# Designing a minibinder for nucleoid-associated protein DRQ53_04290

The target is the bacterial nucleoid-associated protein DRQ53_04290.

Target sequence: MDMNKLMQQAQQMQSAMKDAQEKLADLSVEAESGGGSIKVKFNGKQELQAITIDPSVVNADEADLLEDLVLTAIQAGQRKASELAEKEMSRAAGPMAGGLGGLF

Starting binder sequence: MSEELREENRRIRKIYLEASGFFYAIARRLARMQGSETPNVREIIRLYDIASDNLDTLSNDEMFDIFSKIFDLLEKVKPE

In silico complex, binder last:
């Protein structure tokens, strides 16, 4: 593969990955716990954007249950956000990475 | 942070490192063709080594920043 084609492929990959990286903040995922009593929303950069708590699980005598439900929802949301980000970045880089055999 | 989350985030950083590796390989090929390493090629090598050596300690954003810097340097070393 000639050097000009390699540089063109490098530019295409950089542009695709830059665009995907900038898009992550605008993508979102949702997760829940307690049968939906806790709902959370994260963006693709793992930033928590919203949390919704059903009043039926708000009980002063059972604060540790609420804490567990919130923690569970947050952990699920963080994992989904990371999976979304990995998928987006892999797709942006993947075709170019598969073509590297000619150079290496 | 759970082990699964740490591993998923590490895979993201690996994607950035592999993409940076592509730029690194191009820069080294250019240096071999030209018979010398320019300061920009040496900086690409340094930045790639930092990313590779610190895969587990840099953030995803820091890895992306290194990726971006390496590409900017690569544009400066390409032949006319």

All structures here are predicted, and every verdict on binding is computed from them rather than measured.

## The binder's first and third helices

Should a mutant with the binder swaps R29E, F64W and K78Y bind worse than the starting design? No, it is predicted to bind better. On helix 3, F64 rests against target K18 and Q21, and the larger W64 also reaches target M17 and M89. In the loop beyond, Y78 keeps the lysine's contact with target M7, adds M3 and N4, and hydrogen-bonds to N4. On helix 1, E29 trades target L6 for M1 while staying on M3. Broad aromatic rings plausibly suit this methionine-rich surface, though no single swap can take the credit. All three carry forward in what is now the current lead.

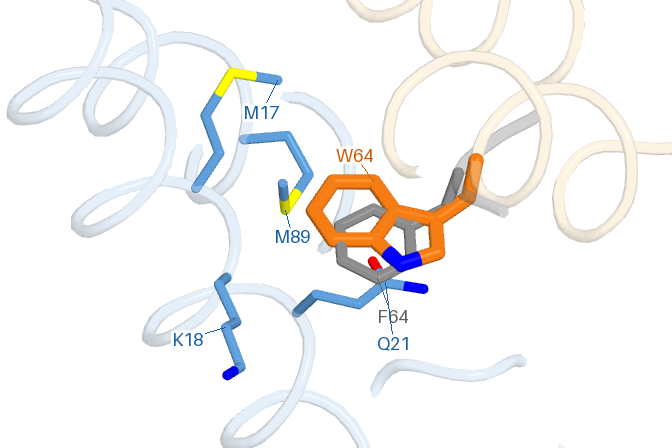
The F64W swap beside target M17, K18, Q21 and M89, with the old side chain in gray, the new one in orange and target residues in blue. Each close-up shows one of several predicted models, with close polar atoms joined by dashes; the text follows the consensus of the predictions, so the two can differ.

Do L5N, A25M and W64R improve on the current lead? No, the prediction is roughly neutral, so they are dropped. Binder N5 keeps the leucine's contacts with target Q78 and R79 and adds hydrogen bonds to the R79 backbone and S82, while binder N9 loses its own bond to S82. M25 only grazes target F104, which the alanine lay against, and R64 retains just target Q21 from the tryptophan's patch. Gains and losses may cancel, or W64 may matter less than its reach suggests.

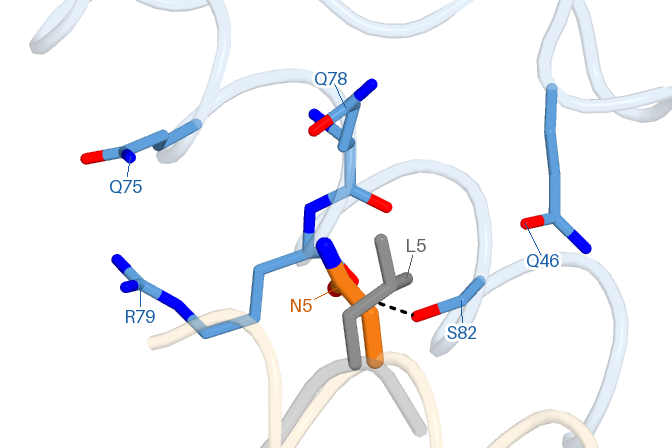
The L5N swap with target Q46, Q75, Q78, R79 and S82.

What effect does N9E have? Predicted binding is unaltered, and the current lead stays. Early in helix 1, the asparagine hydrogen-bonds to target Q46 and S82, whereas the glutamate bonds only to Q46. The link to S82 therefore seems dispensable when the rest is intact.

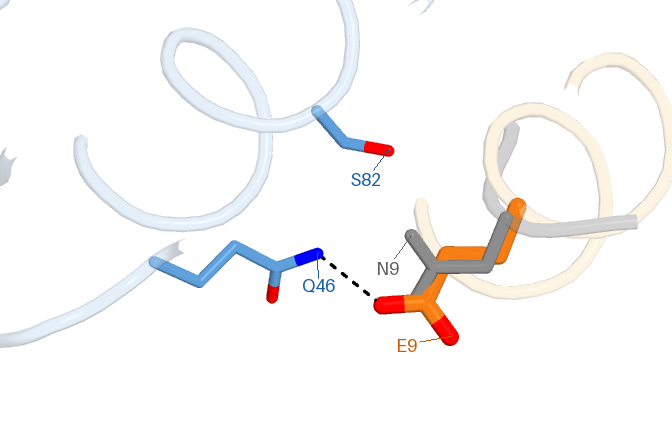
The N9E swap with target Q46 and S82.

Do E4D, E8I and I12L strengthen or weaken the complex? In the model they do neither, and none is kept. The shorter D4 loses the glutamate's salt bridge to target R79. I8 removes a negative charge from beside target E83 and E86 and still touches S82 and E83. L12 stays on target A85 but exchanges E86 for M89. Relief from charge repulsion might offset the lost salt bridge, but this mutant cannot separate the two.

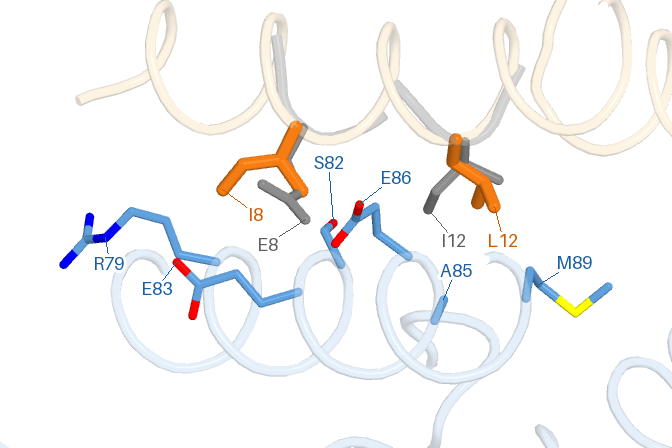
The E8I and I12L swaps with target R79, S82, E83, A85, E86 and M89.

Does A25G raise binding? It doesn't; predicted binding is flat, and the alanine stays. Removing its methyl group from helix 1 leaves only a faint contact with F104, the target's last residue. That contact appears to contribute little.

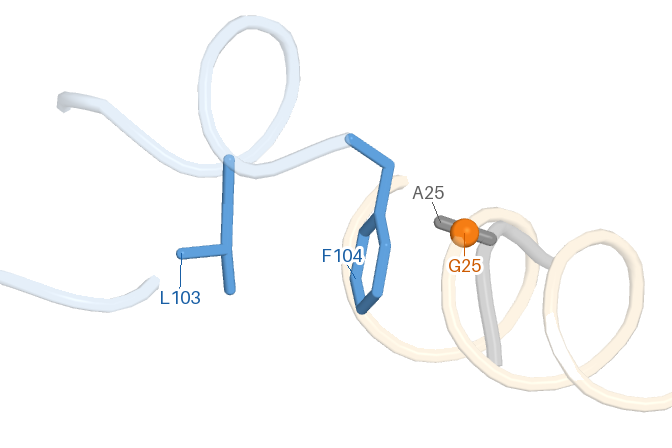
The A25G swap with target L103 and F104.

Should a mutant carrying E8M, F22A and L74D bind worse than the current lead? Yes, it is predicted to bind far worse, and it is discarded. In the middle of helix 1, F22 nestles among target L6, Q9, A10 and M13, while A22 loses all of these and touches only L100. On helix 3, L74 lies against target M7, but the charged D74 finds no stable partner. M8 stays on target S82 and E83, trading E86 for R79, and binder Y78 loses its hold on target M3. Lost hydrophobic packing at positions 22 and 74 is the likeliest cause, although neither swap is tested alone.

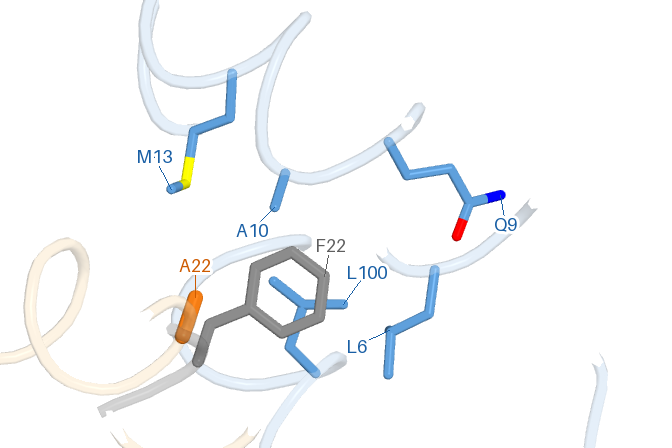
The F22A swap with target L6, Q9, A10, M13 and L100.

Does E29V improve binding? No, it comes out roughly neutral in the model and is not adopted. Valine touches target M1 and M3 just as glutamate does. With charged and hydrophobic side chains performing alike, this spot late in helix 1 seems undemanding.

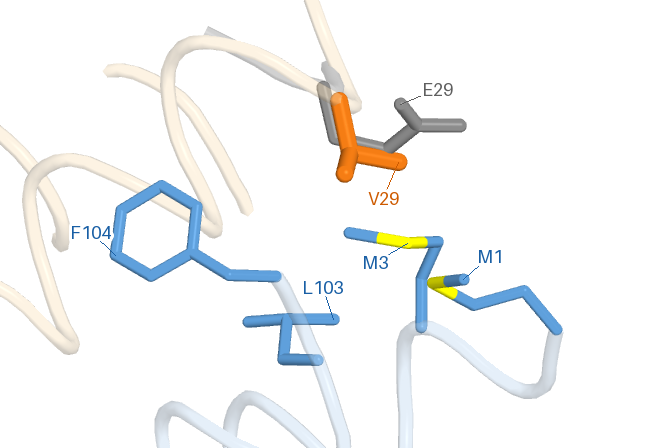
The E29V swap with target M1, M3, L103 and F104.

## Around target R79, S82 and E86

How do E4K, N9S and F67M affect binding? Unfavourably: predicted binding suffers, so the current lead stands. K4 still touches target R79 but replaces a salt bridge with a like charge. The short S9 loses the asparagine's hydrogen bonds to target Q46 and S82. On helix 3, M67 keeps target M17 but gives up the phenylalanine's contact with Q14, which binder F23 also loses. Earlier mutants tolerate losing the salt bridge or the S82 bond, so suspicion falls on the reversed charge, the Q46 bond, the missing ring or their sum.

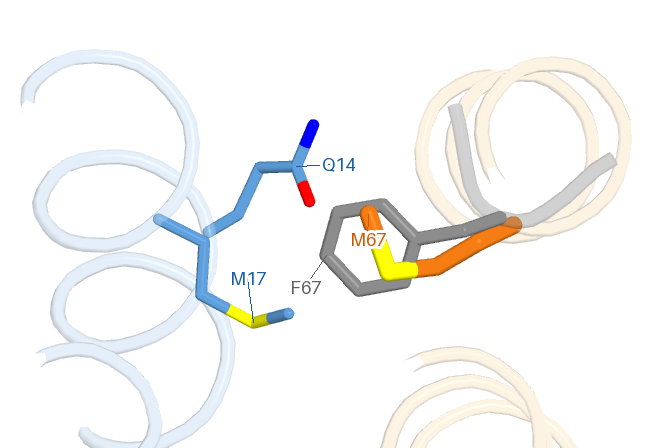
The F67M swap with target Q14 and M17.

Does E8S strengthen or weaken the complex? It is predicted to strengthen it. Binder E8 presses against target S82, E83 and E86, placing its negative charge close to both glutamates. Serine removes that charge and hydrogen-bonds to target E86 and to both the side chain and backbone of S82. I8 and M8 also remove the charge, yet their mutants show no gain. This suggests that the small hydroxyl-bearing side chain matters too, though their companion swaps blur the comparison. The E8S mutant becomes the current lead.

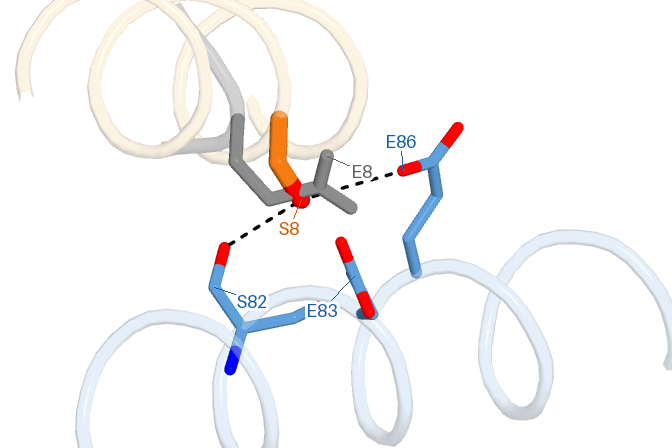
The E8S swap with target S82, E83 and E86.

Do R11H, D61E and E80S raise binding? They don't; computed binding is flat, and they are left behind. On helix 1, H11 replaces the arginine's salt bridge to target E86 with a hydrogen bond. On helix 3, E61 loses the aspartate's salt bridge to target K45. At the binder's tail, S80 hydrogen-bonds to target Q11, which the glutamate only brushes. Either the new bonds compensate or these salt bridges add little.

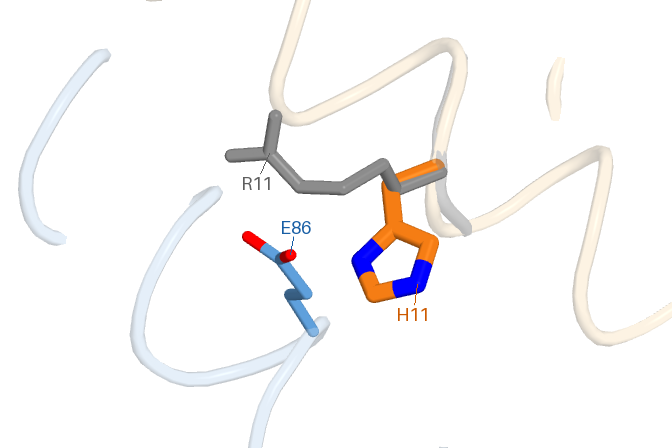
The R11H swap with target E86.

## Around the target's methionines

Should the I26V mutant bind worse than the current lead? No, it is expected to bind about the same, and the isoleucine stays. Both side chains reach from helix 1 to target L6, so a slightly smaller hydrophobic group seems sufficient. Elsewhere, binder F71 loses target M7 and gains A10.

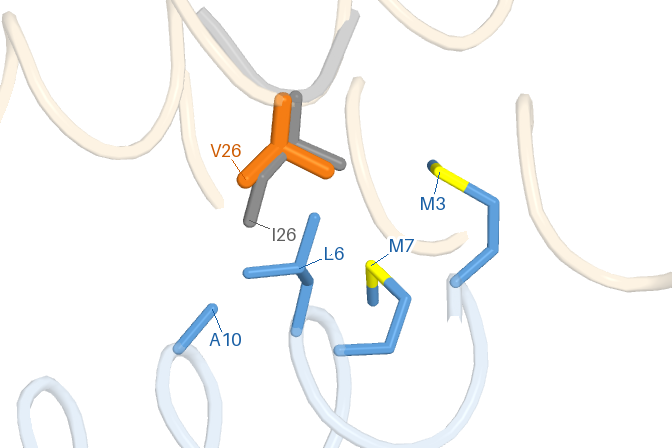
The I26V swap with target M3, L6, M7 and A10.

Does E75K improve binding? No, the modelled effect is roughly neutral, and the swap is dropped. Late in helix 3, the glutamate only skims target M7 and Q11, and the lysine makes no lasting contact. Reversing the charge probably matters little because the position lies at the fringe of the interface.

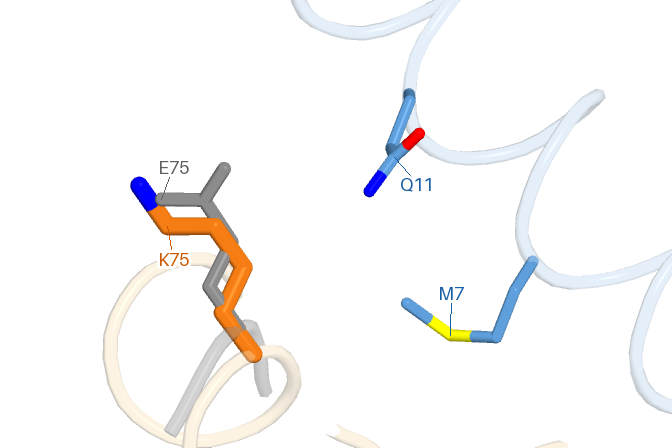
The E75K swap with target M7 and Q11.

What does E18G do to binding? The prediction is unchanged, as is the current lead. The glutamate on helix 1 rests on target A97, while glycine scarcely meets target M96 and A97. Since the whole side chain can go, its contact appears to bear little load.

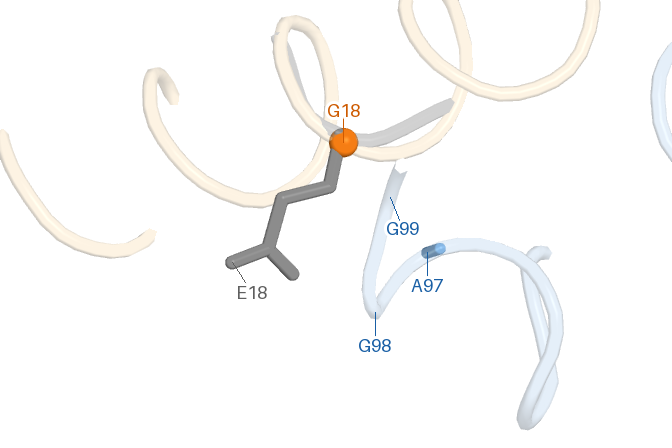
The E18G swap with target A97, G98 and G99.

Does F67Y strengthen or weaken the complex? It is predicted to do neither, so F67 remains. Tyrosine preserves the ring's packing against target Q14 and M17 and adds a hydrogen bond to Q14. Meanwhile, binder F23 loses target Q14 and binder F71 loses target M7. The new bond may merely offset those losses, or add little over bonding to water.

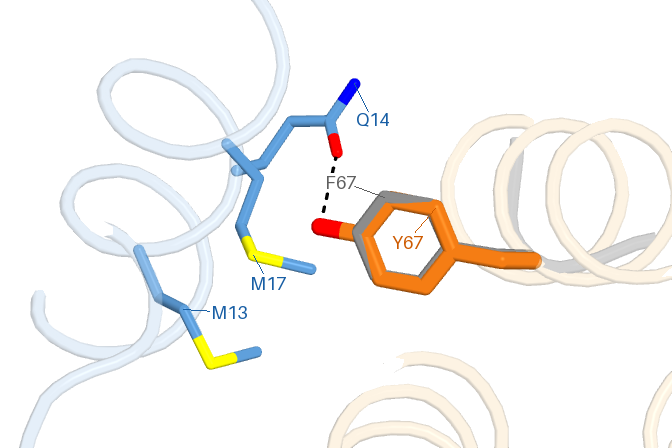
The F67Y swap with target M13, Q14 and M17.

Do I15V, E18G and I26L raise binding? They don't; the computed result is level, and none carries forward. V15 keeps the isoleucine's contacts with target M89 and S90, G18 again loosens from target A97, and L26 holds target L6 while adding F104. Conservative hydrophobic swaps seem to preserve what these helix 1 sites need. Binder S8 also loses its bond to target E86, hinting that this bond is not essential to the serine's benefit.

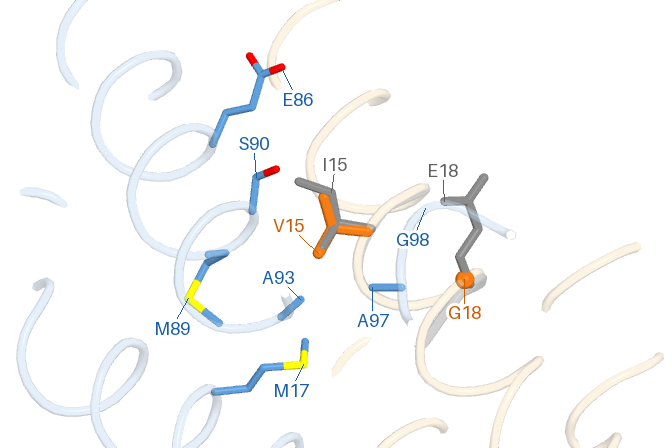
The I15V and E18G swaps with target M17, E86, M89, S90, A93, A97 and G98.

Should a mutant with S8G, Y16W and F67P bind worse than the current lead? Yes, predicted binding falls sharply, and the mutant is set aside. G8 loses the serine's hydrogen bonds to target S82 and E86. On helix 1, W16 keeps target M89 but gives up the tyrosine's packing on M17 and its hydrogen bond to Q21. P67 leaves target M17 and hardly reaches Q14. Proline also lacks the backbone NH that a helix relies on, so it may distort helix 3. Each loss is a plausible cause, and their shares are unknown.

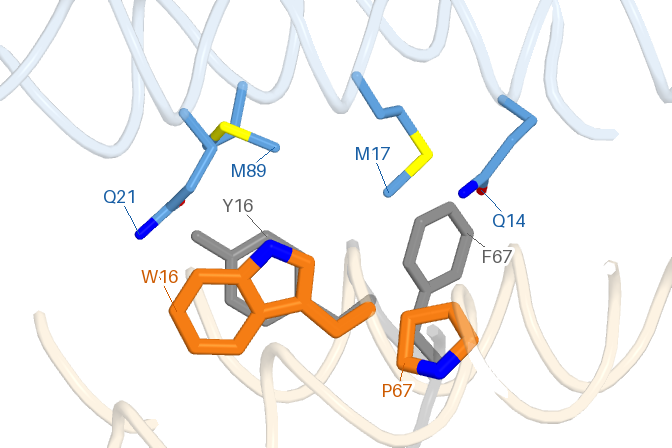
The Y16W and F67P swaps with target Q14, M17, Q21 and M89.

Does I12T improve binding? No, it is roughly neutral in the prediction and is not kept. The isoleucine on helix 1 sits against target A85 and E86, whereas the smaller, more polar threonine only brushes these and S82. Close packing here appears optional.

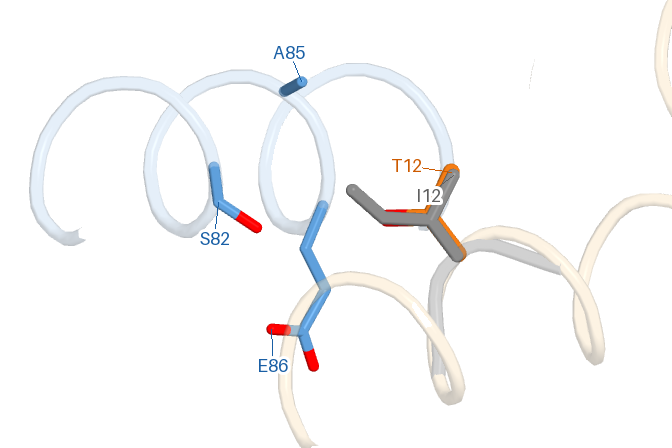
The I12T swap with target S82, A85 and E86.

## What this target wants from a binder

The best design overall carries E8S, R29E, F64W and K78Y, and is predicted to bind better than the start, with a confidently modelled interface.

Final binder sequence: MSEELRESNRRIRKIYLEASGFFYAIARELARMQGSETPNVREIIRLYDIASDNLDTLSNDEMWDIFSKIFDLLEKVYPE

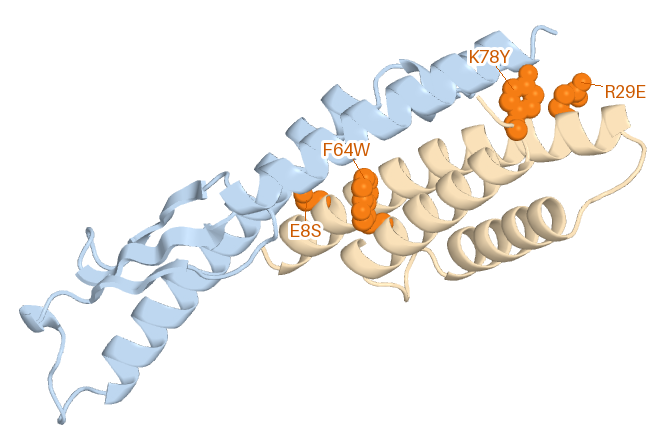
The whole final complex, with the target in pale blue, the binder in pale orange and side chains that differ from the start as orange spheres.

The predictions favor aromatic and hydrophobic side chains over the target's methionine-rich helices. Binder F22 covers target L6, A10 and M13, binder Y16 and F67 flank target M17, and binder L74 meets target M7. W64 and Y78 extend this surface. Evidence for these positions comes mostly from combined swaps, so it supports the group more firmly than any member. Position 67 accepts either phenylalanine or tyrosine, and positions 15 and 26 accept similar aliphatic side chains.

At the polar patch, the predictions favor serine at binder position 8, hydrogen-bonding to target S82, the only swap that improves the modelled complex alone. They also lean toward keeping a side chain at position 9 that bonds to target Q46. Binder positions 12, 18, 25, 29 and 75 appear permissive.

The predictions argue against an acidic side chain at binder position 8, beside target E83 and E86. More tentatively, they disfavor a positive charge facing target R79, a small residue at position 22, aspartate at 74, tryptophan at 16, and giving up the ring at 67, especially for proline.